# What makes a small helical binder fit the MpsC-domain surface

The binder covers a patch of the target that is greasy in the middle and charged around the rim. Exposed aromatic and aliphatic side chains form the centre, with acidic residues and an occasional arginine around them. The target is the Na+-translocating membrane potential-generating system MpsC domain-containing protein from Orenia, and the sequence here may be one domain of it. The binder is a 70-residue minibinder that lays two helices across the patch. Every structure and every outcome below was computed; nothing was measured at the bench.

Target sequence: MKHEKMKIIKILDEILSLSFNNKADEIDIKIKVNQEQTIIKFKDNSLNLNKDRVEEIEEMLNIEKQPEVEEYYWELIGQNDYCDELSVVGLMIDKAIITYNPQEGLEVTLYRNNQE

Starting binder: NPEPDISKMTKKELLDYLREEKKRMMDEFYKNISAKSEEDFYEALRKAGKKWFDFGVSKIKEYIAAKRQQ

In silico complex, binder last:
């Protein structure tokens, strides 16, 4: 449980960095925790993304689930090891849905299943 | 430098090795960076982070596979 909260905080840290680097100035985050999973809905007003960048984001977030690799990597990065690495989020989630509208911005929905 | 044989490492040694390798790669990135704009710097930083990420994941996978063979 506490271990899970620290991972959620790291996920948020990386996603916020994505928005700031895309020069978004409005960011909405909703987090819902239920019995089966944590859902993070992230929406910003990034309007300068091209198709290649959106595809790159989707690929980095939707990598093959490898729980043993996630645990090693979590131990590796520690609390003070920040690098703009969206792929780190991909290791810690089960699914990502990315939607980009050039007139409205970027929406990212992340799903992390309960680790029971 | 010759790459160490990670299959002979403990888990702690592997993680320490990867932390030192990240430090070396980031030090090299900051020494060599010549960005003309914030956008160019950001892209270069993203590429450097991805490069280290791929390296780290590759070594972790190799280590796990080696330990399963023992």
């Amino acid at each position: 449980m506490k271990h899970e909260k620290m991972k959620i905080i790291k996920i948020l840290d990386e996603i916020l960095s994505l928005s700031f680097n895309n020069k978004a100035d409005e960011i909405d985050i909703k987090i819902k925790v239920n019995q089966e999973q944590t859902i993070i809905k992230f929406k910003d007003n990034s309007l300068n993304l091209n198709k290649d960048r959106v595809e790159e984001i989707e690929e980095m977030l939707n990598i093959e689930k490898q729980p043993e690799v996630e645990e090693y990597y979590w131990e590796l990065i520690g609390q003070n090891d920040y690098c703009d690495e969206l792929s780190v989020v991909g290791l810690m989630i089960d699914k990502a849905i990315i939607t980009y509208n050039p007139q409205e911005g970027l929406e990212v929905t992340l799903y992390r299943n309960n680790q029971e | 430098n010759p790459e160490p044989d990670i299959s002979k490492m403990t888990k702690k040694e592997l993680l320490d090795y990867l932390r030192e390798e990240k430090k070396r790669m980031m030090d090299e990135f900051y020494k060599n960076i010549s960005a003309k704009s914030e956008e160019d710097f950001y892209e270069a930083l993203r590429k450097a982070g991805k490069k280290w990420f791929d390296f780290g994941v590759s070594k972790i996978k190799e280590y796990i596979a080696a330990k399963r063979q023992q």

In the starting model, the binder's helix 1 ran along target Y72, E75 and L76. Binder K11 paired with the acid E75 and lay against Y72, L14, L15 and L18 supplied grease, and R19 hydrogen-bonded to the target backbone at E75 and L76. From helix 2, F53 sat among target Y73, E85, S87, V88 and L91, while I60 covered V69, Y72 and Y73. At the rim, binder K22 paired with D81, R46 with E56, and R68 with E68.

Some numbers occur in both chains (the target has its own R53, M60 and I63), so watch which protein is meant. Each candidate was compared with the current lead, which at first was the starting binder.

## K11M + K61V

When we introduced K11M + K61V, what we saw was much looser predicted binding, so the current lead stayed. K11 had held a salt bridge to target E75 while lying against Y72; K61 only grazed Q66 and V69 at the edge. The model gave no trustworthy placement for either new side chain. Methionine can still offer grease to Y72, but it has no charge for E75, which may be part of the cost. The two mutations came together, so the blame can't be divided.

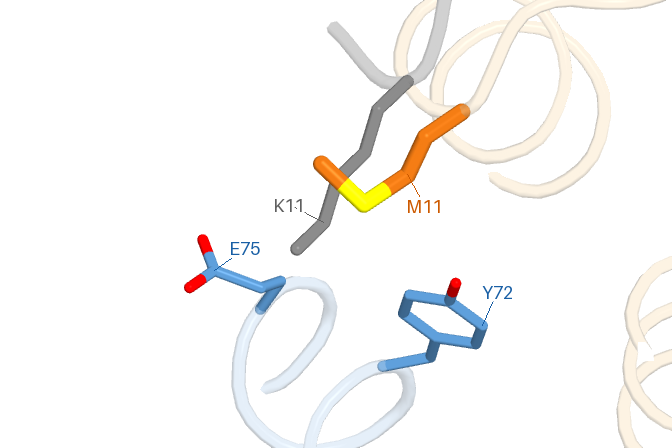
Close-up of K11M on the binder, old side chain gray and new one orange, with target Y72 and E75 in blue. Dashes in these pictures mark polar contacts in a single prediction; the text follows the consensus of the predictions, so the two can differ.

## K50E + I60V

K50E + I60V left the binder a weaker one, by prediction, and it was not carried forward. K50 had rested on target M60, and I60 on V69, Y72 and Y73. The new contacts could not be modelled reliably. Valine is still greasy but smaller than isoleucine, so it probably filled less space against the two tyrosines. K50E also swapped a positive charge for a negative one, and either change could have done the damage.

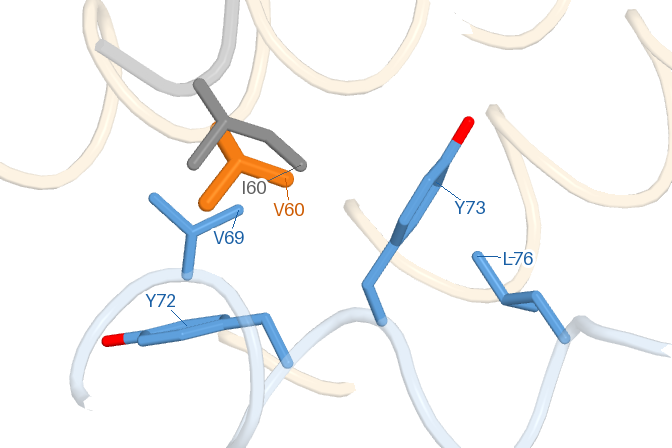
Close-up of I60V on the binder, with target V69, Y72, Y73 and L76.

## E38R + Y42P

Log: mut=E38R + Y42P vs ref=the current lead -> predicted equivalent. The lead was kept. Both positions are in helix 2, and neither had a steady contact with the target before or after. That fits the flat result, even with a full charge reversal at 38. Proline often disturbs helices, so its apparent harmlessness at 42 is a surprise that the contacts don't explain.

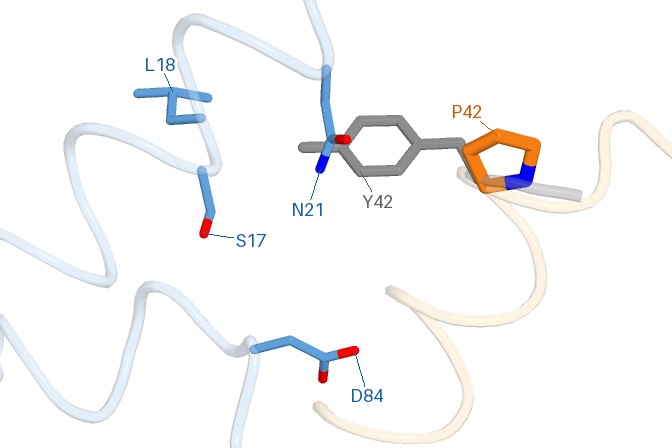
Close-up of Y42P on the binder, with target S17, L18, N21 and D84.

## K22L + I60T

The binder was changed by K22L + I60T, and what followed for predicted binding was impairment. The lead stayed as it was. K22, on helix 1, had made a salt bridge to target D81, which leucine cannot do. I60T put a smaller, more polar side chain where isoleucine had covered V69, Y72 and Y73. Losing a charge pair and losing grease are both plausible reasons, but no dependable pose came back to separate them.

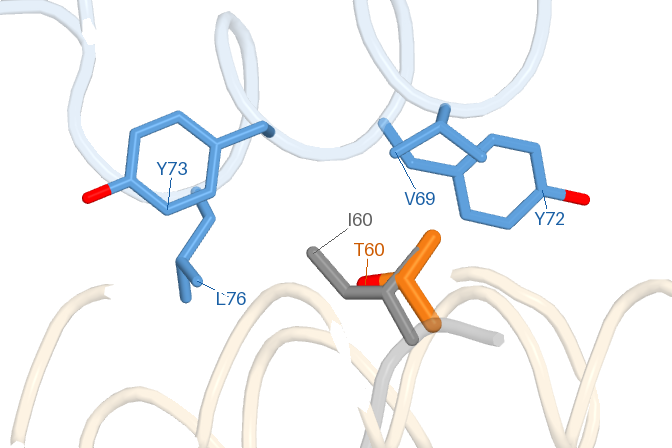
Close-up of I60T on the binder, with target V69, Y72, Y73 and L76.

## L18Y + F53T

Outcome of L18Y + F53T: predicted to destabilize the complex with the target, and by a wide margin. It was dropped. L18 had covered target L76 from helix 1. F53 had the broadest greasy contact in the interface, touching Y73, E85, S87, V88 and L91. Threonine is small and partly polar, so it likely left much of that pocket unfilled. L18Y may have added to the loss, and the new poses were too uncertain to tell.

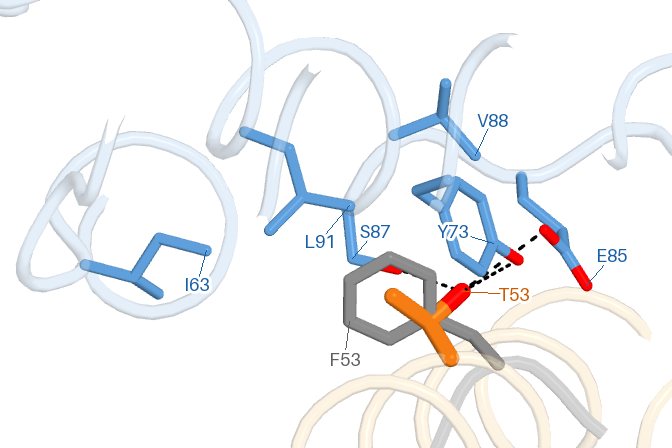
Close-up of F53T on the binder, with target I63, Y73, E85, S87, V88 and L91.

## L15S + I60F

With L15S + I60F introduced, we again saw much looser predicted binding, and the lead was unchanged. L15 had lain against target E75 and L76, and serine offers little grease to replace it. I60F went the other way, putting a bulky ring over V69, Y72 and Y73. That surface is aromatic, but phenylalanine may simply have been too large for the space. The model settled on no clear arrangement, so how the two shared the loss is open.

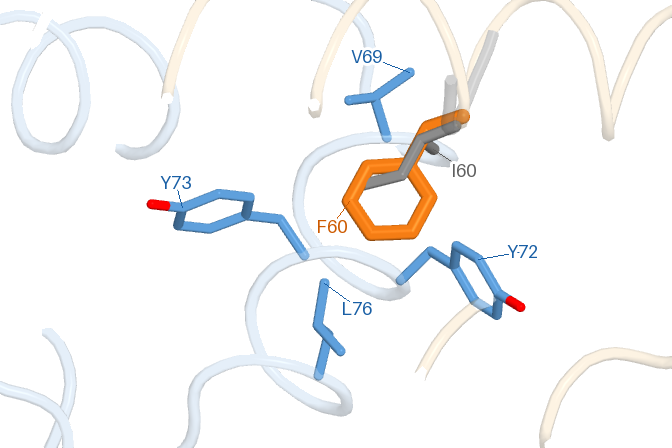
Close-up of I60F on the binder, with target V69, Y72, Y73 and L76.

## D16N + Y63H

D16N + Y63H left the binder a stronger one, by prediction, and it became the current lead. Tyrosine 63 had only lain against target Y72. Histidine kept that contact and added a hydrogen bond to the same residue, a sensible match for a ring that also carries a polar group. Binder F53 also reached target I63, and its backbone gained a hydrogen bond to Y73. D16 touched nothing steadily, and nor did N16, so the contacts point towards Y63H without proving it.

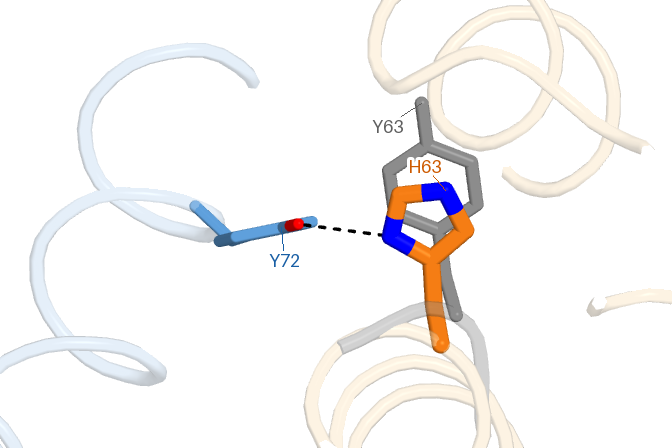
Close-up of Y63H on the binder, with target Y72.

## K11H + Y30L

Log: mut=K11H + Y30L vs ref=the current lead -> predicted much worse. It was discarded. H11 still lay against target Y72 and made a hydrogen bond to E75, but the lysine's salt bridge was gone. Histidine is often uncharged near neutral pH, so it may be a poorer partner for an acid. L30 picked up target Y82, as did binder L45, and K61 gained a hydrogen bond to Q66. Meanwhile V57 let go of Y73, and H63 let go of Y72. New contacts at the edge did not make up for those losses.

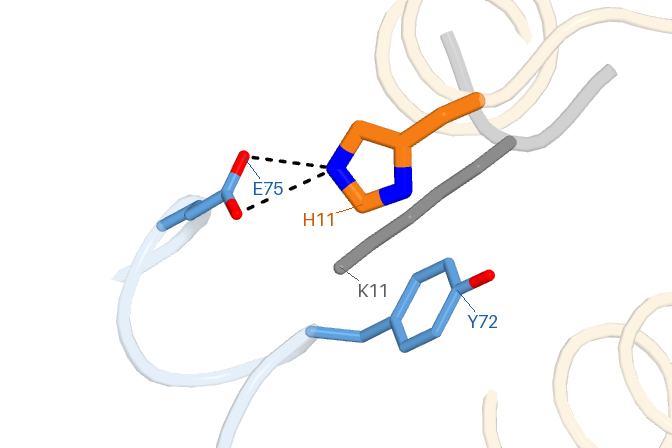
Close-up of K11H on the binder, with target Y72 and E75.

## K11W + R19E

The binder was changed by K11W + R19E, and what followed was severe predicted impairment. The lead stood. Tryptophan could in principle stack on target Y72, but it brings no charge to E75. R19 had used its side chain to hydrogen-bond to the target backbone at E75 and had also covered L76. Glutamate there would put a negative charge near the acidic E75, a likely source of repulsion. No reliable pose emerged, so the split between the two is unknown.

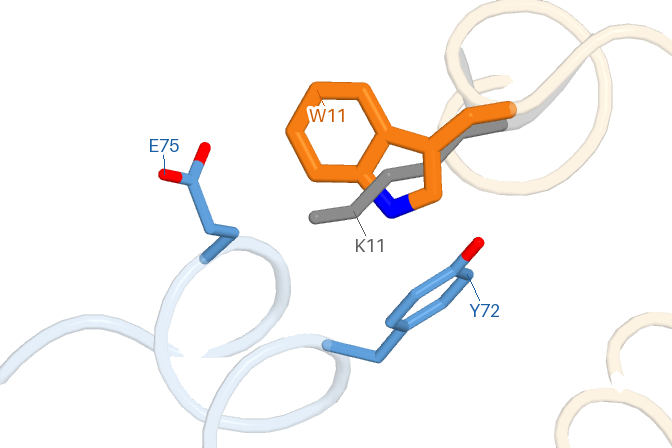
Close-up of K11W on the binder, with target Y72 and E75.

## F53I + I60T

Outcome of F53I + I60T: predicted to strongly destabilize the complex with the target. The lead was kept. Isoleucine is greasy but has no aromatic ring, and F53 had been touching I63, Y73, E85, S87, V88 and L91. I60T again traded grease for a smaller, more polar group beside V69, Y72 and Y73. Both changes probably thinned the greasy centre, though the model could not show how.

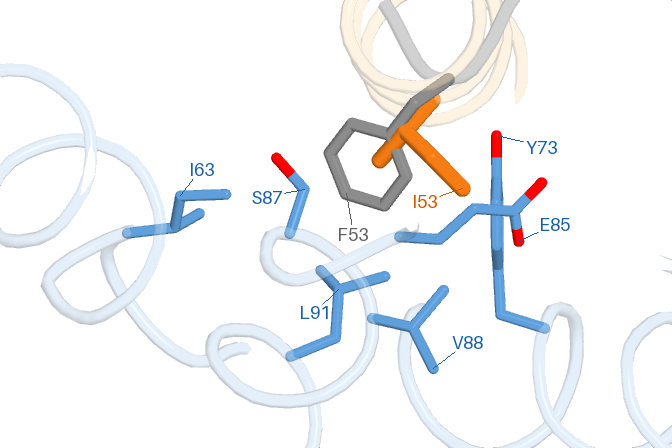
Close-up of F53I on the binder, with target I63, Y73, E85, S87, V88 and L91.

## W52Y + I60M

On introducing W52Y + I60M, we saw tighter predicted binding, and this candidate became the current lead. The binder's new M60 kept target Y72 and Y73, gave up V69 and gained L76. Methionine is long, flexible and greasy, which may suit this stretch better than the other side chains tried there. W52 had lain against Y73 and L76, while Y52 only brushed them, and the F53 backbone hydrogen bond to Y73 disappeared. The gain came despite those losses, and the pair was never split.

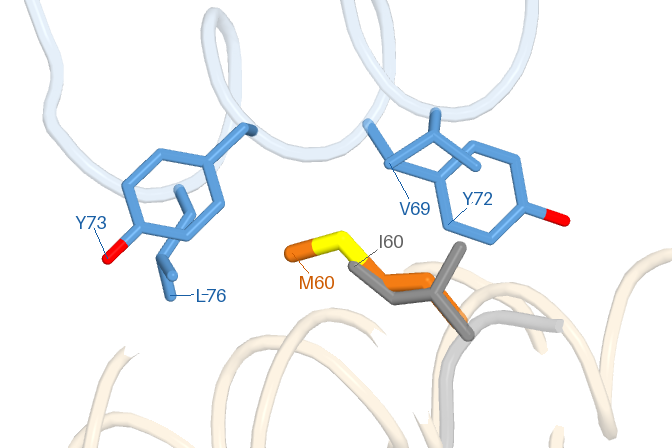
Close-up of I60M on the binder, with target V69, Y72, Y73 and L76.

## L15A + V57P

L15A + V57P left the binder a far weaker one, by prediction, and the lead did not change. L15 had covered target E75 and L76, and alanine is much smaller. V57 had lain against V69 and Y73 from within helix 2, where proline tends to disrupt the helix. Either could account for a large loss, and without a trustworthy pose neither can be singled out.

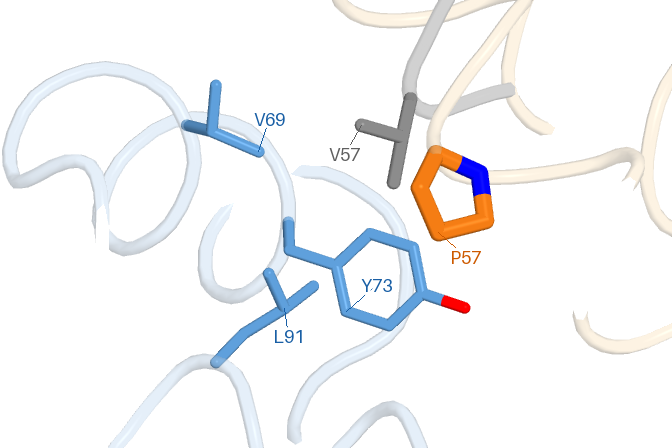
Close-up of V57P on the binder, with target V69, Y73 and L91.

## L15V + F53Q

Log: mut=L15V + F53Q vs ref=the current lead -> predicted much worse. It went no further. L15V was a mild change, still greasy but shorter against E75 and L76. F53Q put a polar amide into the pocket lined by target I63, Y73, V88 and L91, where it would have to give up water for little in return. That is the likelier problem, but it remains an inference, since no dependable placement was obtained.

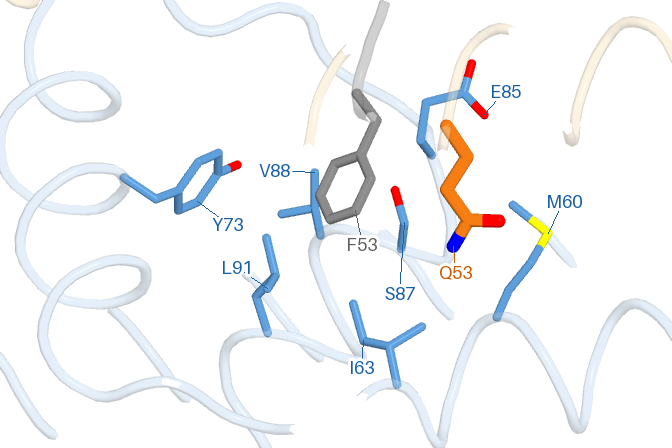
Close-up of F53Q on the binder, with target M60, I63, Y73, E85, S87, V88 and L91.

## G49F + F53Y

The binder was changed by G49F + F53Y, and what followed was predicted impairment, plain but not drastic. The lead held. Y53 kept nearly all of phenylalanine's contacts, losing only target I63. F49 reached Y82 and D84, where glycine had merely grazed E85, and binder K11 added a salt bridge to E71. On contacts alone this looked fine, so they don't explain the drop. One possibility is that tyrosine's extra hydroxyl sits poorly in a greasy pocket.

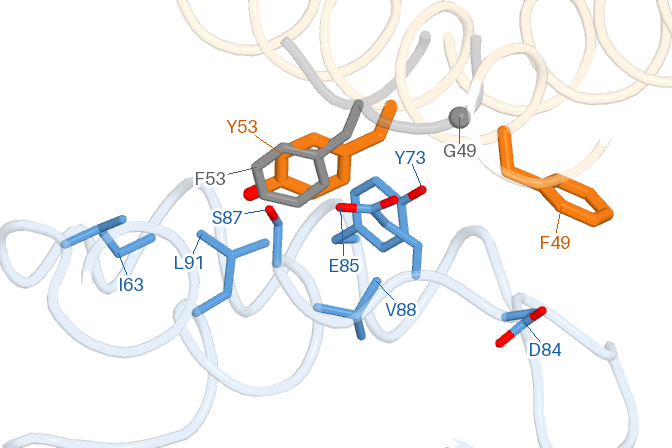
Close-up of F53Y and G49F on the binder, with target I63, Y73, D84, E85, S87, V88 and L91.

## R19W + I64W

Outcome of R19W + I64W: predicted to destabilize the complex with the target, and heavily. The lead remained. W19 lost R19's hydrogen bonds to the target backbone and its cover on L76, and lay against N80 instead. W64 kept E68 but lost V69 and Y72. Elsewhere V57 came off Y73, the binder's M60 came off L76, and R68 lost its salt bridge to E68. Two bulky tryptophans probably did not fit without shifting their neighbours.

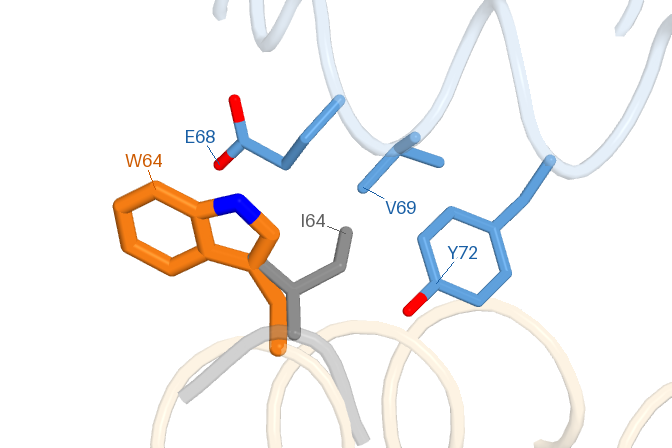
Close-up of I64W on the binder, with target E68, V69 and Y72.

## K50V + F53L

Introducing K50V + F53L gave much looser predicted binding, and the lead was retained. Binder K50 had lain along target M60, and valine is too short to offer the same cover. Leucine stayed greasy at 53 but lost the aromatic ring that had filled the pocket. No clear pose was available, so the share of each mutation is uncertain.

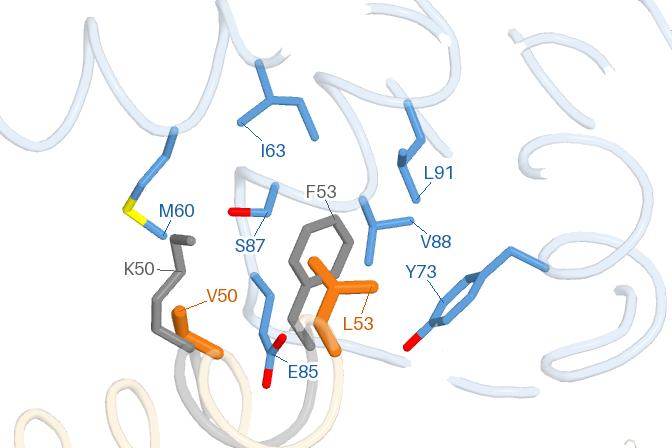
Close-up of F53L and K50V on the binder, with target M60, I63, Y73, E85, S87, V88 and L91.

## K11W + F53I

K11W + F53I left the binder a far weaker one, by prediction, and the lead stayed put. This pair removed the positive charge facing target E75 and the aromatic ring in the pocket around Y73, V88 and L91. Both had been part of the lead's contacts, so a large loss is unsurprising, although the modelled pose was too unsure to assign it.

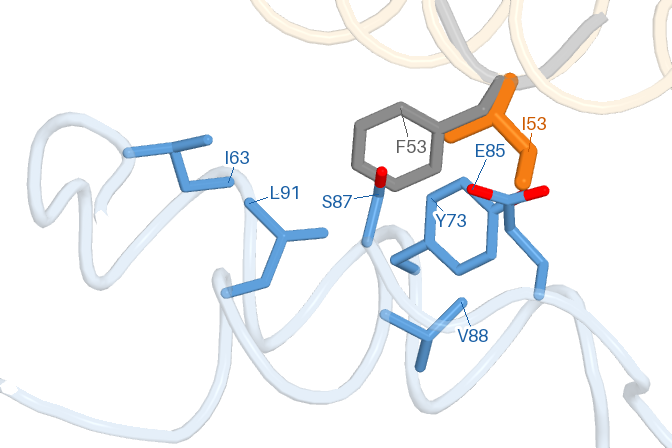
Close-up of F53I on the binder, the variant laid onto the earlier design's pose, with target I63, Y73, E85, S87, V88 and L91.

## G49L + K61A

Log: mut=G49L + K61A vs ref=the current lead -> predicted equivalent, so the lead was not replaced. L49 found target D84, and A61 grazed Q66 and V69 just as lysine had. The binder's M60 gained V69, while L18 let go of L76. These small gains and losses may roughly have cancelled.

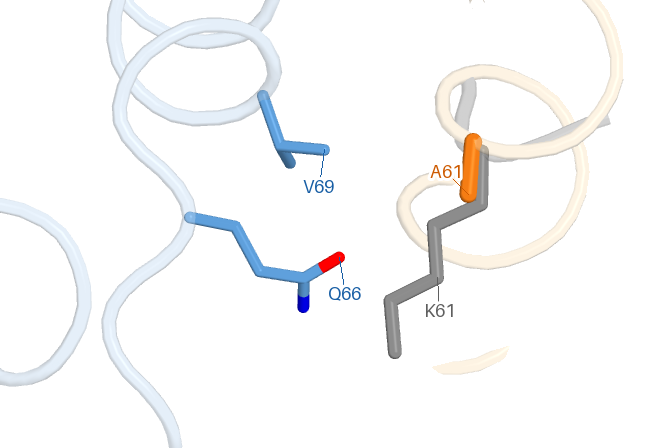
Close-up of K61A on the binder, with target Q66 and V69.

## The best design

The best design overall was therefore the lead carrying D16N, Y63H, W52Y and I60M, predicted to bind far better than the starting binder.

Final binder: NPEPDISKMTKKELLNYLREEKKRMMDEFYKNISAKSEEDFYEALRKAGKKYFDFGVSKMKEHIAAKRQQ

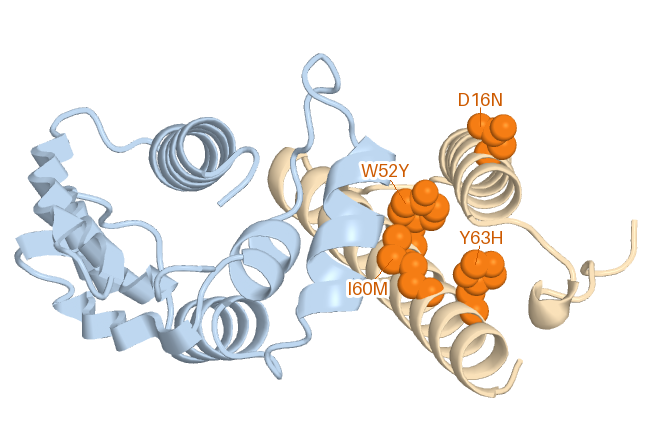
The whole final complex, target pale blue and binder pale orange, with the side chains that differ from the start shown as orange spheres.

## What this target wants from a binder

The predictions favor a greasy core with well-placed charges around it. The clearest position is binder 53, which faces target I63, Y73, V88 and L91. Phenylalanine outlasted threonine, isoleucine, glutamine, leucine and tyrosine, always in paired candidates. Keep an aromatic ring there, and avoid small or polar replacements.

Binder 60 needs grease that suits target Y72, Y73 and L76. Methionine came with a gain, whereas valine, threonine and phenylalanine came with losses. Position 63 favors a ring that can also hydrogen-bond to Y72, as histidine does. At 15, leucine against E75 and L76 is the safe choice, since serine, alanine and valine all appeared in failed pairs.

On charge, the predictions favor lysine at 11, facing target E75. Methionine, histidine and tryptophan all accompanied large losses. Arginine at 19 is worth keeping for its hydrogen bonds to the target backbone, and lysine at 50 for its cover on target M60. Avoid adding negative charge beside E75, and avoid forcing tryptophan into positions 19 and 64.

Positions 38 and 42 looked tolerant, as did 49 and 61 when changed to leucine and alanine. They are better places for adjusting other properties than for seeking affinity. Because mutations were tested in pairs, most of these lessons are strong hints, and single changes would be the way to firm them up.